Designing a nanobody against a bacterial amidase

The target is a bacterial N-acetylmuramoyl-L-alanine amidase.

Target sequence: MKIGIDPGHGMANRKAGVFDPGAVHTPSHPPLFEADVVLEYGLALKERLRSGSFEVFITRQDSQTPTPLSQRAQRVKEAGSDILISLHLNASDNPAAQGVEVIYNRDNSKPLAQLIQDRLVRTTHFRDRGIKNRPELAVLKFTGPAVLIELGFISNEHDRNTLLEAEVREAINDAIVDALDEFIQSRQAIPAHMA

Starting nanobody, numbered sequentially along the chain: QVQLVESGGGSVQAGGSLRLSCAASGVISSIVLMGWFRQAPGKQREFVAAIVTVDDTTYYADSVKGRFTITRDNAKNTMYLQMDSLKPEDTAVYYCNADTPGRRGTRNEYWGQGTQVTVSS

A model of the two together, with the target as the first chain:
């Protein structure tokens, strides 16, 4: 089983040669970029998955590799990935907006989205924003099971500070791996002749 | 390898306006975020405003929101801070700042020399 990890934003995401930080938290010095936070989560998730005997593809491993939004789903597919996990942070002009949500496109992804959402809420105690269907998101054009995780709001002080704790990152990535294991096991428990 | 040069500082009476400019040169294609910080005598440097280069999303400190406007001219590689309804507490040295991507969540920061803004009552 090969997992495609997609840390959102970064170099050339929206425009060739231009770095996309995603959402930014500016009162900090230095400023906090969504692109940097989700890269750190993605790199840690990659190592966690590899220790669990998964093969892994990751769309970017640094801030320099061009990763156009329009190419992410195709690159994950061309790498032979079975499942796509895209990592993001949410943002709002309202600093009180908070919580975790998991976004999906296809019916094959809805059970995975729900498993991840439930485990992330239990792990973080963040507000449960539920799962959302967003068929327009380019990265979710991946034809296998695919989700985009909004881990929390960079604009919300509690979500932001919690997500920056290394122990929380580890626990979140454990929850994602546990959800993947449960999802894969449930698919293997259904004999092919009964489908 | 980014150089930043501020201009447009000066003295103005309370209620007045000033426009600061920050011209960027060098390896400017890598700039992700440009902004303004200020430092009054005996105080810590504080955030004023920032603009994201990819989409011109703007951020403002609460103390300046509604009075200050940050903009950018891509063709001239210049950022501007329009400061309206100035107050004596806006008196400070204003610094232009730029960030470029670094490795694994680090950043390279560049700072201008600063320009003095004095608001008299």

All structures and binding changes here are a computer model's predictions, not measurements.

Problem: What does the swap R107G, in the nanobody's CDR3 loop, do to binding?

Solution: A large loss is predicted. Arg107 forms a salt bridge with target Asp36, hydrogen-bonds to the backbone of target Pro31 and lies against target Phe33. With glycine, the model cannot place the nanobody reliably, probably because all three contacts need the missing side chain. The starting design stays.

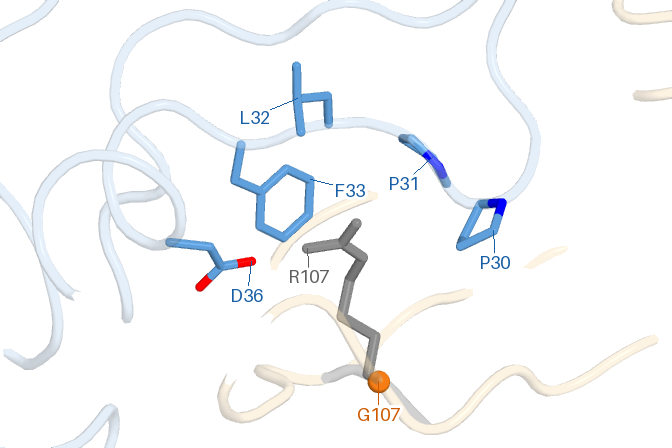
R107G is overlaid on the earlier pose near target Pro31, Phe33 and Asp36, with the old side chain gray, the new residue orange and target residues blue. Dashes in these pictures mark polar contacts in a single prediction; the text counts only contacts that most of the models share.

Problem: How does a candidate with Y59G in CDR2 and E109D in CDR3 fare?

Solution: The pair is predicted to be strongly deleterious and is dropped. Binder Tyr59 covers target Val24 and Thr26 and hydrogen-bonds to the Val24 backbone, while binder Glu109 hydrogen-bonds to target His29. The candidate's position is uncertain. Losing an entire ring is the more drastic change, but this candidate cannot separate the two swaps.

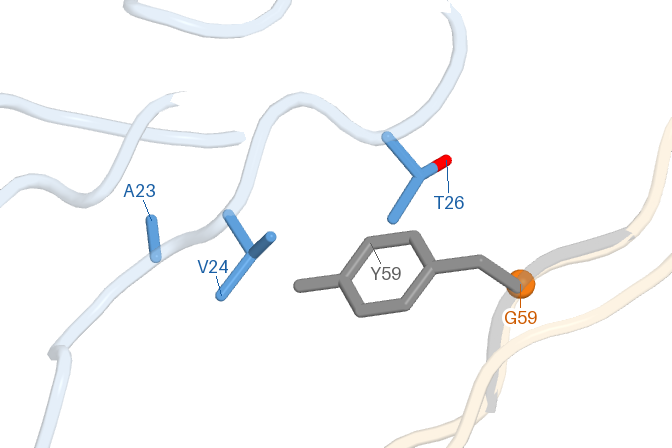
Y59G is overlaid on the earlier pose beside target Ala23, Val24 and Thr26.

Problem: What follows from R104W in CDR3?

Solution: The swap is predicted to be neutral and is not kept. Binder Arg104 rests against target Leu43, whereas tryptophan only grazes target Glu40 and Leu43. Binder Tyr59 also loses its hydrogen bond to target Val24. The large ring apparently finds no pocket, and neither weakened contact seems essential.

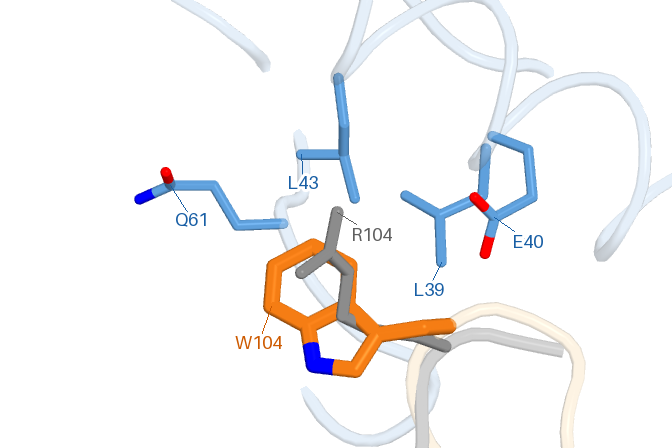
R104W is shown with target Leu39, Glu40, Leu43 and Gln61.

Problem: What is the effect of G102D in CDR3?

Solution: It is predicted to impair binding severely, so glycine stays. Binder Gly102 hydrogen-bonds through its backbone to target Ser63, and the aspartate candidate has no dependable placement. Any added side chain may restrict the loop's shape, and a negative one may also suit the acidic surroundings poorly.

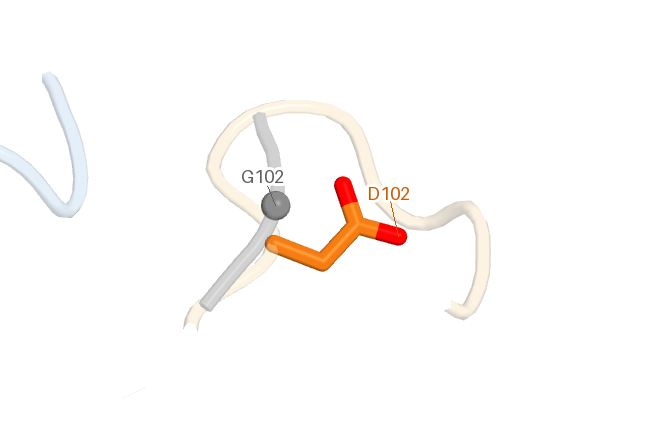
G102D is overlaid on the earlier pose, with no target residue close enough to be drawn.

Problem: How does D55R in CDR2 compare with the best design so far?

Solution: The prediction is a large loss, and the swap is discarded. Binder Asp55 lies against target Arg14 and forms a salt bridge with it. With arginine, the model settles on no trustworthy complex. Putting a long, positive side chain beside another probably brings repulsion and crowding.

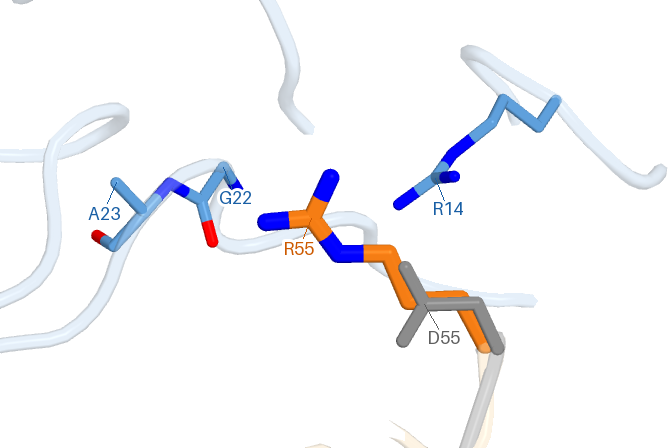
D55R is overlaid on the earlier pose near target Arg14, Gly22 and Ala23.

Problem: What happens with L33A in CDR1 together with Y59L in CDR2?

Solution: Together they are predicted to be strongly deleterious, and neither is kept. Binder Leu33 contacts target Pro31 and Phe33, and binder Tyr59 contacts target Val24 and Thr26. The candidate's binding geometry is unresolved. Alanine has less reach, and leucine lacks tyrosine's ring and hydroxyl, so either swap could be responsible.

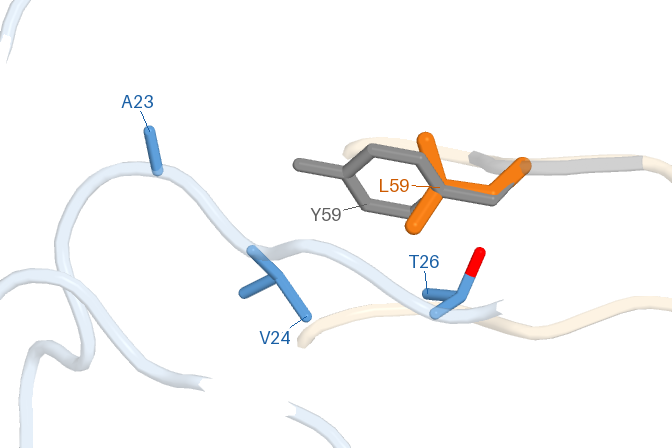
Y59L is overlaid on the earlier pose beside target Ala23, Val24 and Thr26.

Problem: What does D55N in CDR2 do?

Solution: It is predicted to impair binding, so the starting design stands. Asparagine resembles aspartate in size but has no charge, and the salt bridge to target Arg14 gives way to a faint contact. That may explain the loss, which is smaller than with a positive charge here.

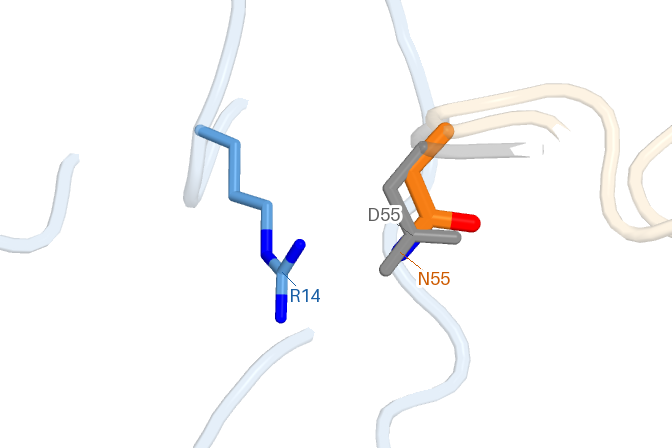
D55N is shown beside target Arg14.

Problem: How does A50T in CDR2 fare alongside R104H in CDR3?

Solution: A large loss is predicted, and both are dropped. Binder Ala50 just reaches target Thr26, and binder Arg104 leans on target Leu43. The model cannot position the candidate with any certainty. Since position 104 tolerates tryptophan, crowding by the branched threonine is a plausible cause, though neither swap is tested alone.

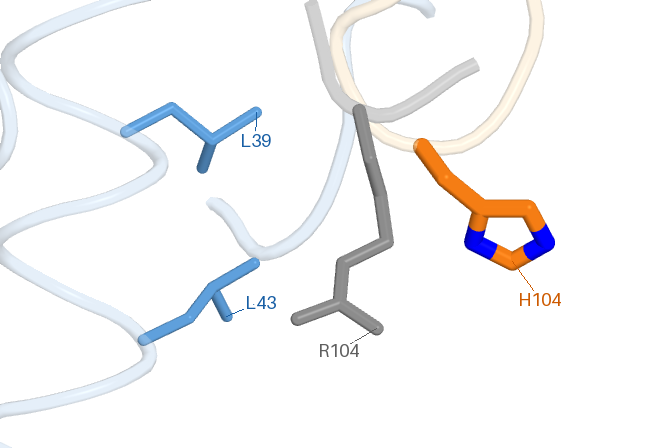
R104H is shown near target Leu39 and Leu43.

Problem: What comes of V32L in CDR1 combined with G105V in CDR3?

Solution: The combination is predicted to impair binding greatly and is set aside. Binder Val32 nestles among target Phe19, Pro21 and Phe33, while binder Gly105 brushes target Asp36. No reliable complex emerges. Leucine might overfill the hydrophobic patch, or valine might strain the loop or crowd the target's aspartate.

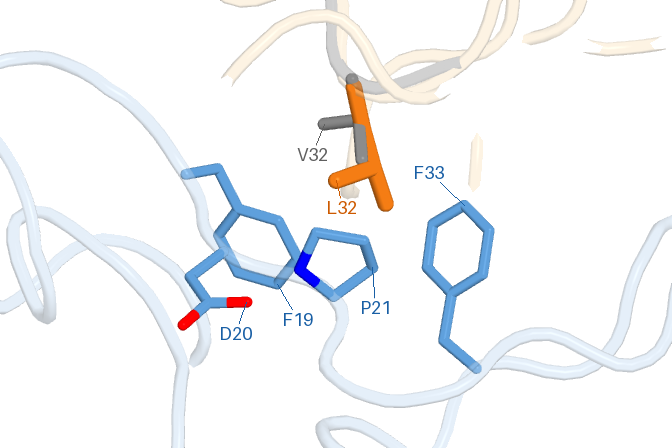
V32L is overlaid on the earlier pose among target Phe19, Asp20, Pro21 and Phe33.

Problem: What is the outcome of D55S in CDR2 with E109D in CDR3?

Solution: The pair is predicted to be beneficial, and this candidate becomes the best design so far. Binder Ser55 gives up the salt bridge and only skims target Arg14, while the shorter Asp109 keeps the hydrogen bond to target His29. In the binder, framework Phe47 gains contact with target Pro27, and Tyr59 loses contact with target Thr26.

These contacts do not clearly explain the gain, and neither swap can take sole credit. The Arg14 salt bridge is evidently dispensable in this combination, so its loss may not be the whole explanation for D55N. The result also points toward Y59G as the problem in the earlier pairing with E109D.

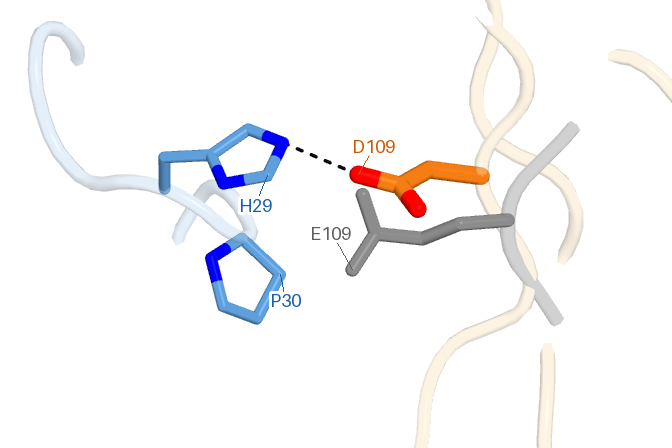
E109D is shown with target His29 and Pro30.

Problem: How does P101I in CDR3 affect the best design so far?

Solution: A large gain is predicted, and the swap is carried forward. Isoleucine sits against target Phe19, as proline does. Nearby, binder Arg103 gains a backbone hydrogen bond to target Gln64. Binder Gly102 loses its bond to target Ser63, and binder Arg104 loses the contact and salt bridge it has with target Glu40 in the preceding design. Removing proline's rigid ring probably lets the loop resettle, while a branched hydrophobic side chain suits the target's aromatic surface.

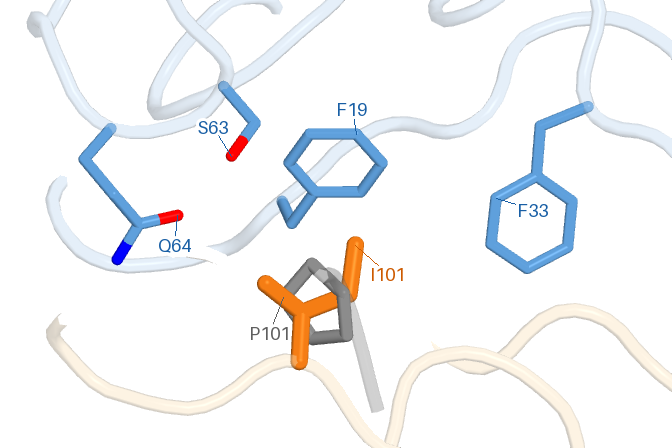
P101I is shown with target Phe19, Phe33, Ser63 and Gln64.

Problem: What do the neighboring CDR3 swaps G102K and R103H do?

Solution: They are predicted to be deleterious and are not adopted. Both binder positions now make backbone hydrogen bonds to target Gln64. Lys102 preserves its bond, but His103 is left with only a marginal contact. Either swap could shift the backbone, so the lost bond cannot be pinned on histidine.

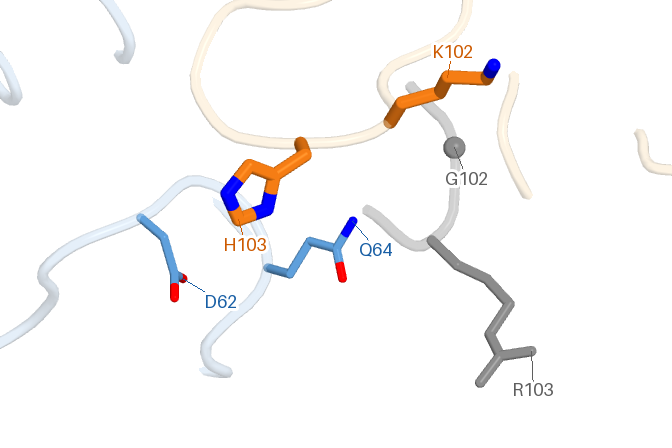
G102K and R103H are shown near target Asp62 and Gln64.

Problem: How does a candidate with I28T in CDR1 and D99Y in CDR3 fare?

Solution: It is predicted to improve binding greatly and becomes the best design so far. Binder position 28 makes no lasting target contact with either residue. Binder Asp99 touches target Pro31, whereas Tyr99 reaches both Pro31 and Phe33. An aromatic ring should suit these nonpolar rings better than a charged group, making D99Y the likelier contributor, though it is not isolated.

Binder Arg107 also gains a hydrogen bond to target Ser63 while letting go of target Pro31 and Phe33. Binder Arg103 loses its backbone bond to target Gln64.

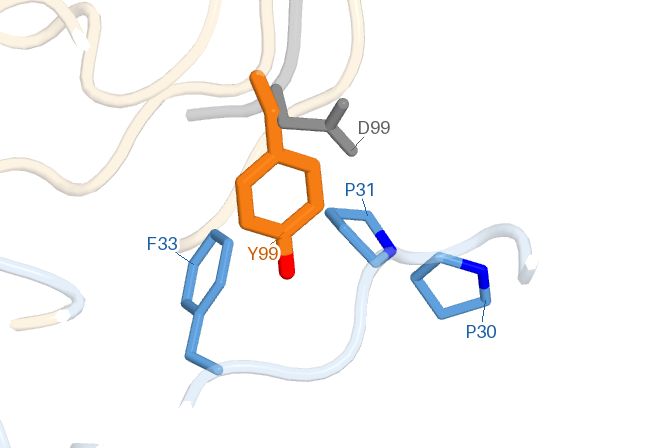
D99Y is shown with target Pro30, Pro31 and Phe33.

Problem: What results from I101L and R107P, both in CDR3?

Solution: The prediction is a loss, so neither is kept. Binder Ile101 now contacts target Phe19 and Phe33, but leucine reaches only Phe19. Proline at 107 gives up the salt bridge to target Asp36 and the hydrogen bond to target Ser63, with nothing persistent in their place. Binder Tyr99 gains contact with target Pro30, apparently too little to compensate. Both swaps may contribute, and the result agrees with R107G.

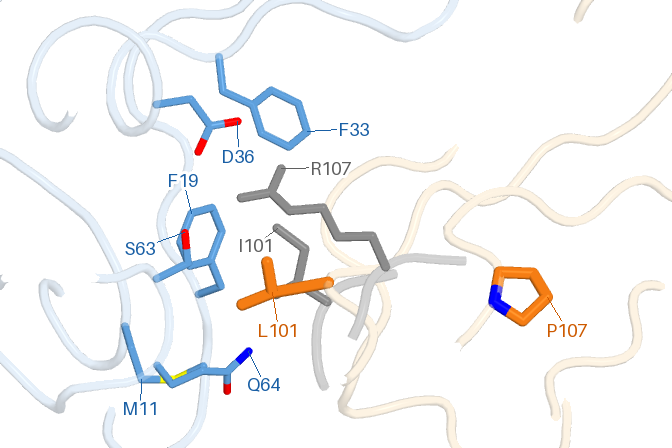
I101L and R107P are shown with target Met11, Phe19, Phe33, Asp36, Ser63 and Gln64.

Problem: What does L33M in CDR1 do to binding?

Solution: It is predicted to be neutral, and leucine stays. Binder Leu33 rests on target Pro31, and the longer, flexible methionine reaches target Val24 as well. Either hydrophobic side chain seems adequate, and the extra contact brings no evident benefit.

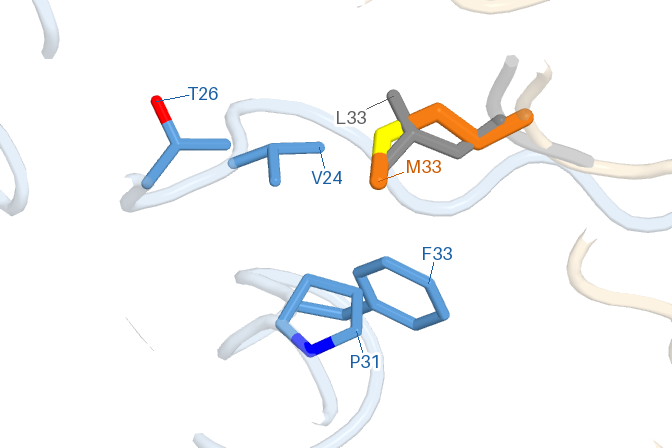
L33M is shown with target Val24, Thr26, Pro31 and Phe33.

Problem: What is the effect of R103K in CDR3?

Solution: Essentially no change is predicted, so arginine remains. Both binder side chains are long and positive, and both make only glancing contact with target Met11, Gly17 and Gln64. Arginine's particular head group appears to add little at this loosely engaged position.

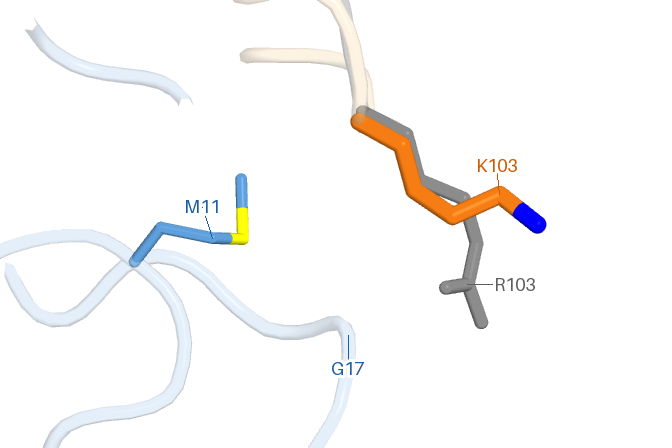
R103K is shown near target Met11 and Gly17.

Problem: How does Y59S in CDR2 compare with the best design so far?

Solution: It is predicted to be deleterious and is discarded. In the current design, binder Tyr59 lies against both target Val24 and Thr26 and hydrogen-bonds to the Val24 backbone. Serine offers only a hydrogen bond to Thr26, which binder Leu33 now also touches. A small hydroxyl side chain apparently cannot replace the ring's coverage, consistent with the losses in candidates carrying glycine or leucine here.

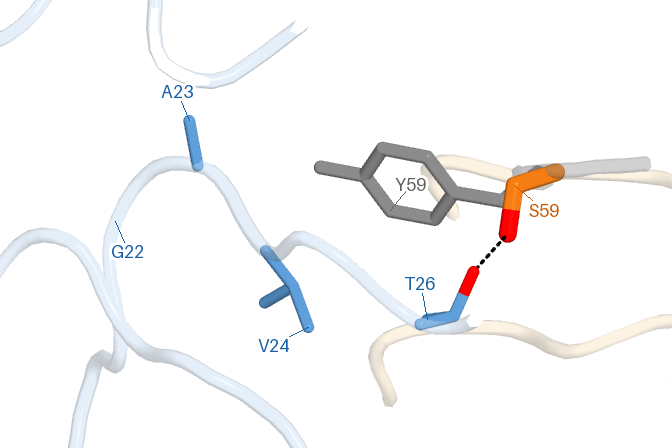
Y59S is shown with target Gly22, Ala23, Val24 and Thr26.

Problem: What happens when L33M in CDR1 is paired with V54Y in CDR2?

Solution: The pair is predicted to impair binding and is not kept. Binder Met33 contacts target Val24 and Thr26 as well as Pro31. Binder Val54 fits against target Arg14, Val18 and Asp20, whereas tyrosine trades Val18 for Pro21 and adds a hydrogen bond to Asp20. Because L33M alone is neutral, V54Y is the likely cause. Compact valine may fit this site better, despite tyrosine's extra bond.

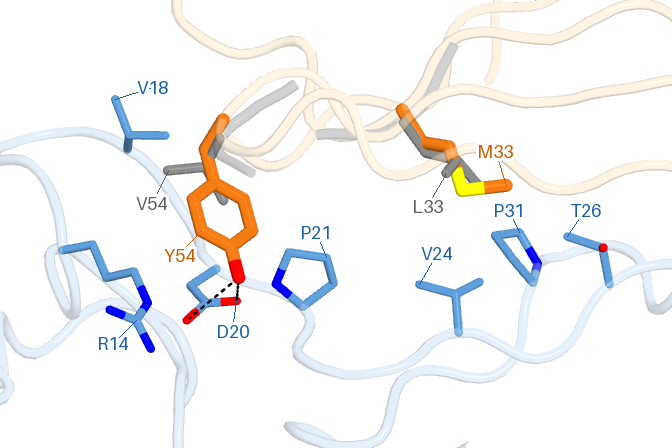
V54Y and L33M are shown with target Arg14, Val18, Asp20, Pro21, Val24, Thr26 and Pro31.

The best design overall carries I28T, D55S, D99Y, P101I and E109D. It is predicted to bind far better than the starting nanobody, and its interface is modelled with confidence.

Final sequence: QVQLVESGGGSVQAGGSLRLSCAASGVTSSIVLMGWFRQAPGKQREFVAAIVTVSDTTYYADSVKGRFTITRDNAKNTMYLQMDSLKPEDTAVYYCNAYTIGRRGTRNDYWGQGTQVTVSS

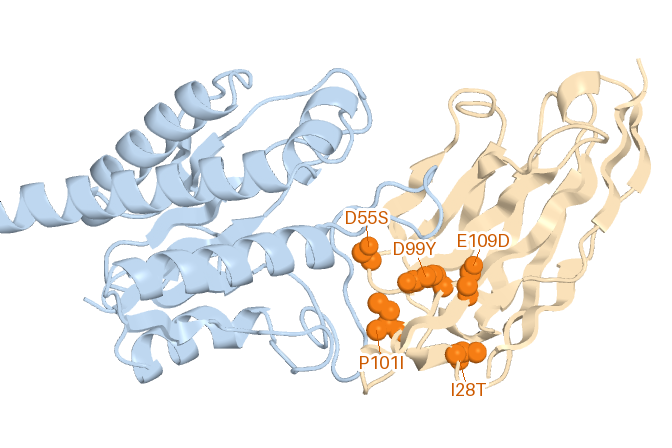
The final complex is shown with the target pale blue, the binder pale orange and side chains that differ from the start as orange spheres.

On this mostly loop-built target surface, the predictions favor hydrophobic coverage of Phe19, Pro21, Pro31 and Phe33. The binder supplies it with compact Val32, branched Ile101, aromatic Tyr99 and leucine or methionine at 33. They also favor tyrosine at binder position 59, over target Val24 and Thr26, and valine at 54, against target Arg14, Val18 and Asp20. Binder Val52 adds contact with target Pro21, and framework Phe47 and Trp111 meet target Thr26, Pro27 and His29, though these three binder residues are never varied.

The favored polar contacts are binder Arg107 with target Asp36 and Ser63, and an acidic residue at 109 with target His29. Serine serves at binder position 55 when paired with Asp109, and positions 103 and 104 allow some variation.

The predictions argue against removing Arg107 or the Tyr59 ring, placing arginine or asparagine at 55, and putting a charged residue in place of Gly102. Evidence from paired swaps also counsels caution about enlarging binder positions 32, 50, 54 and 105, or shrinking 33. An extra contact alone does not guarantee a predicted gain.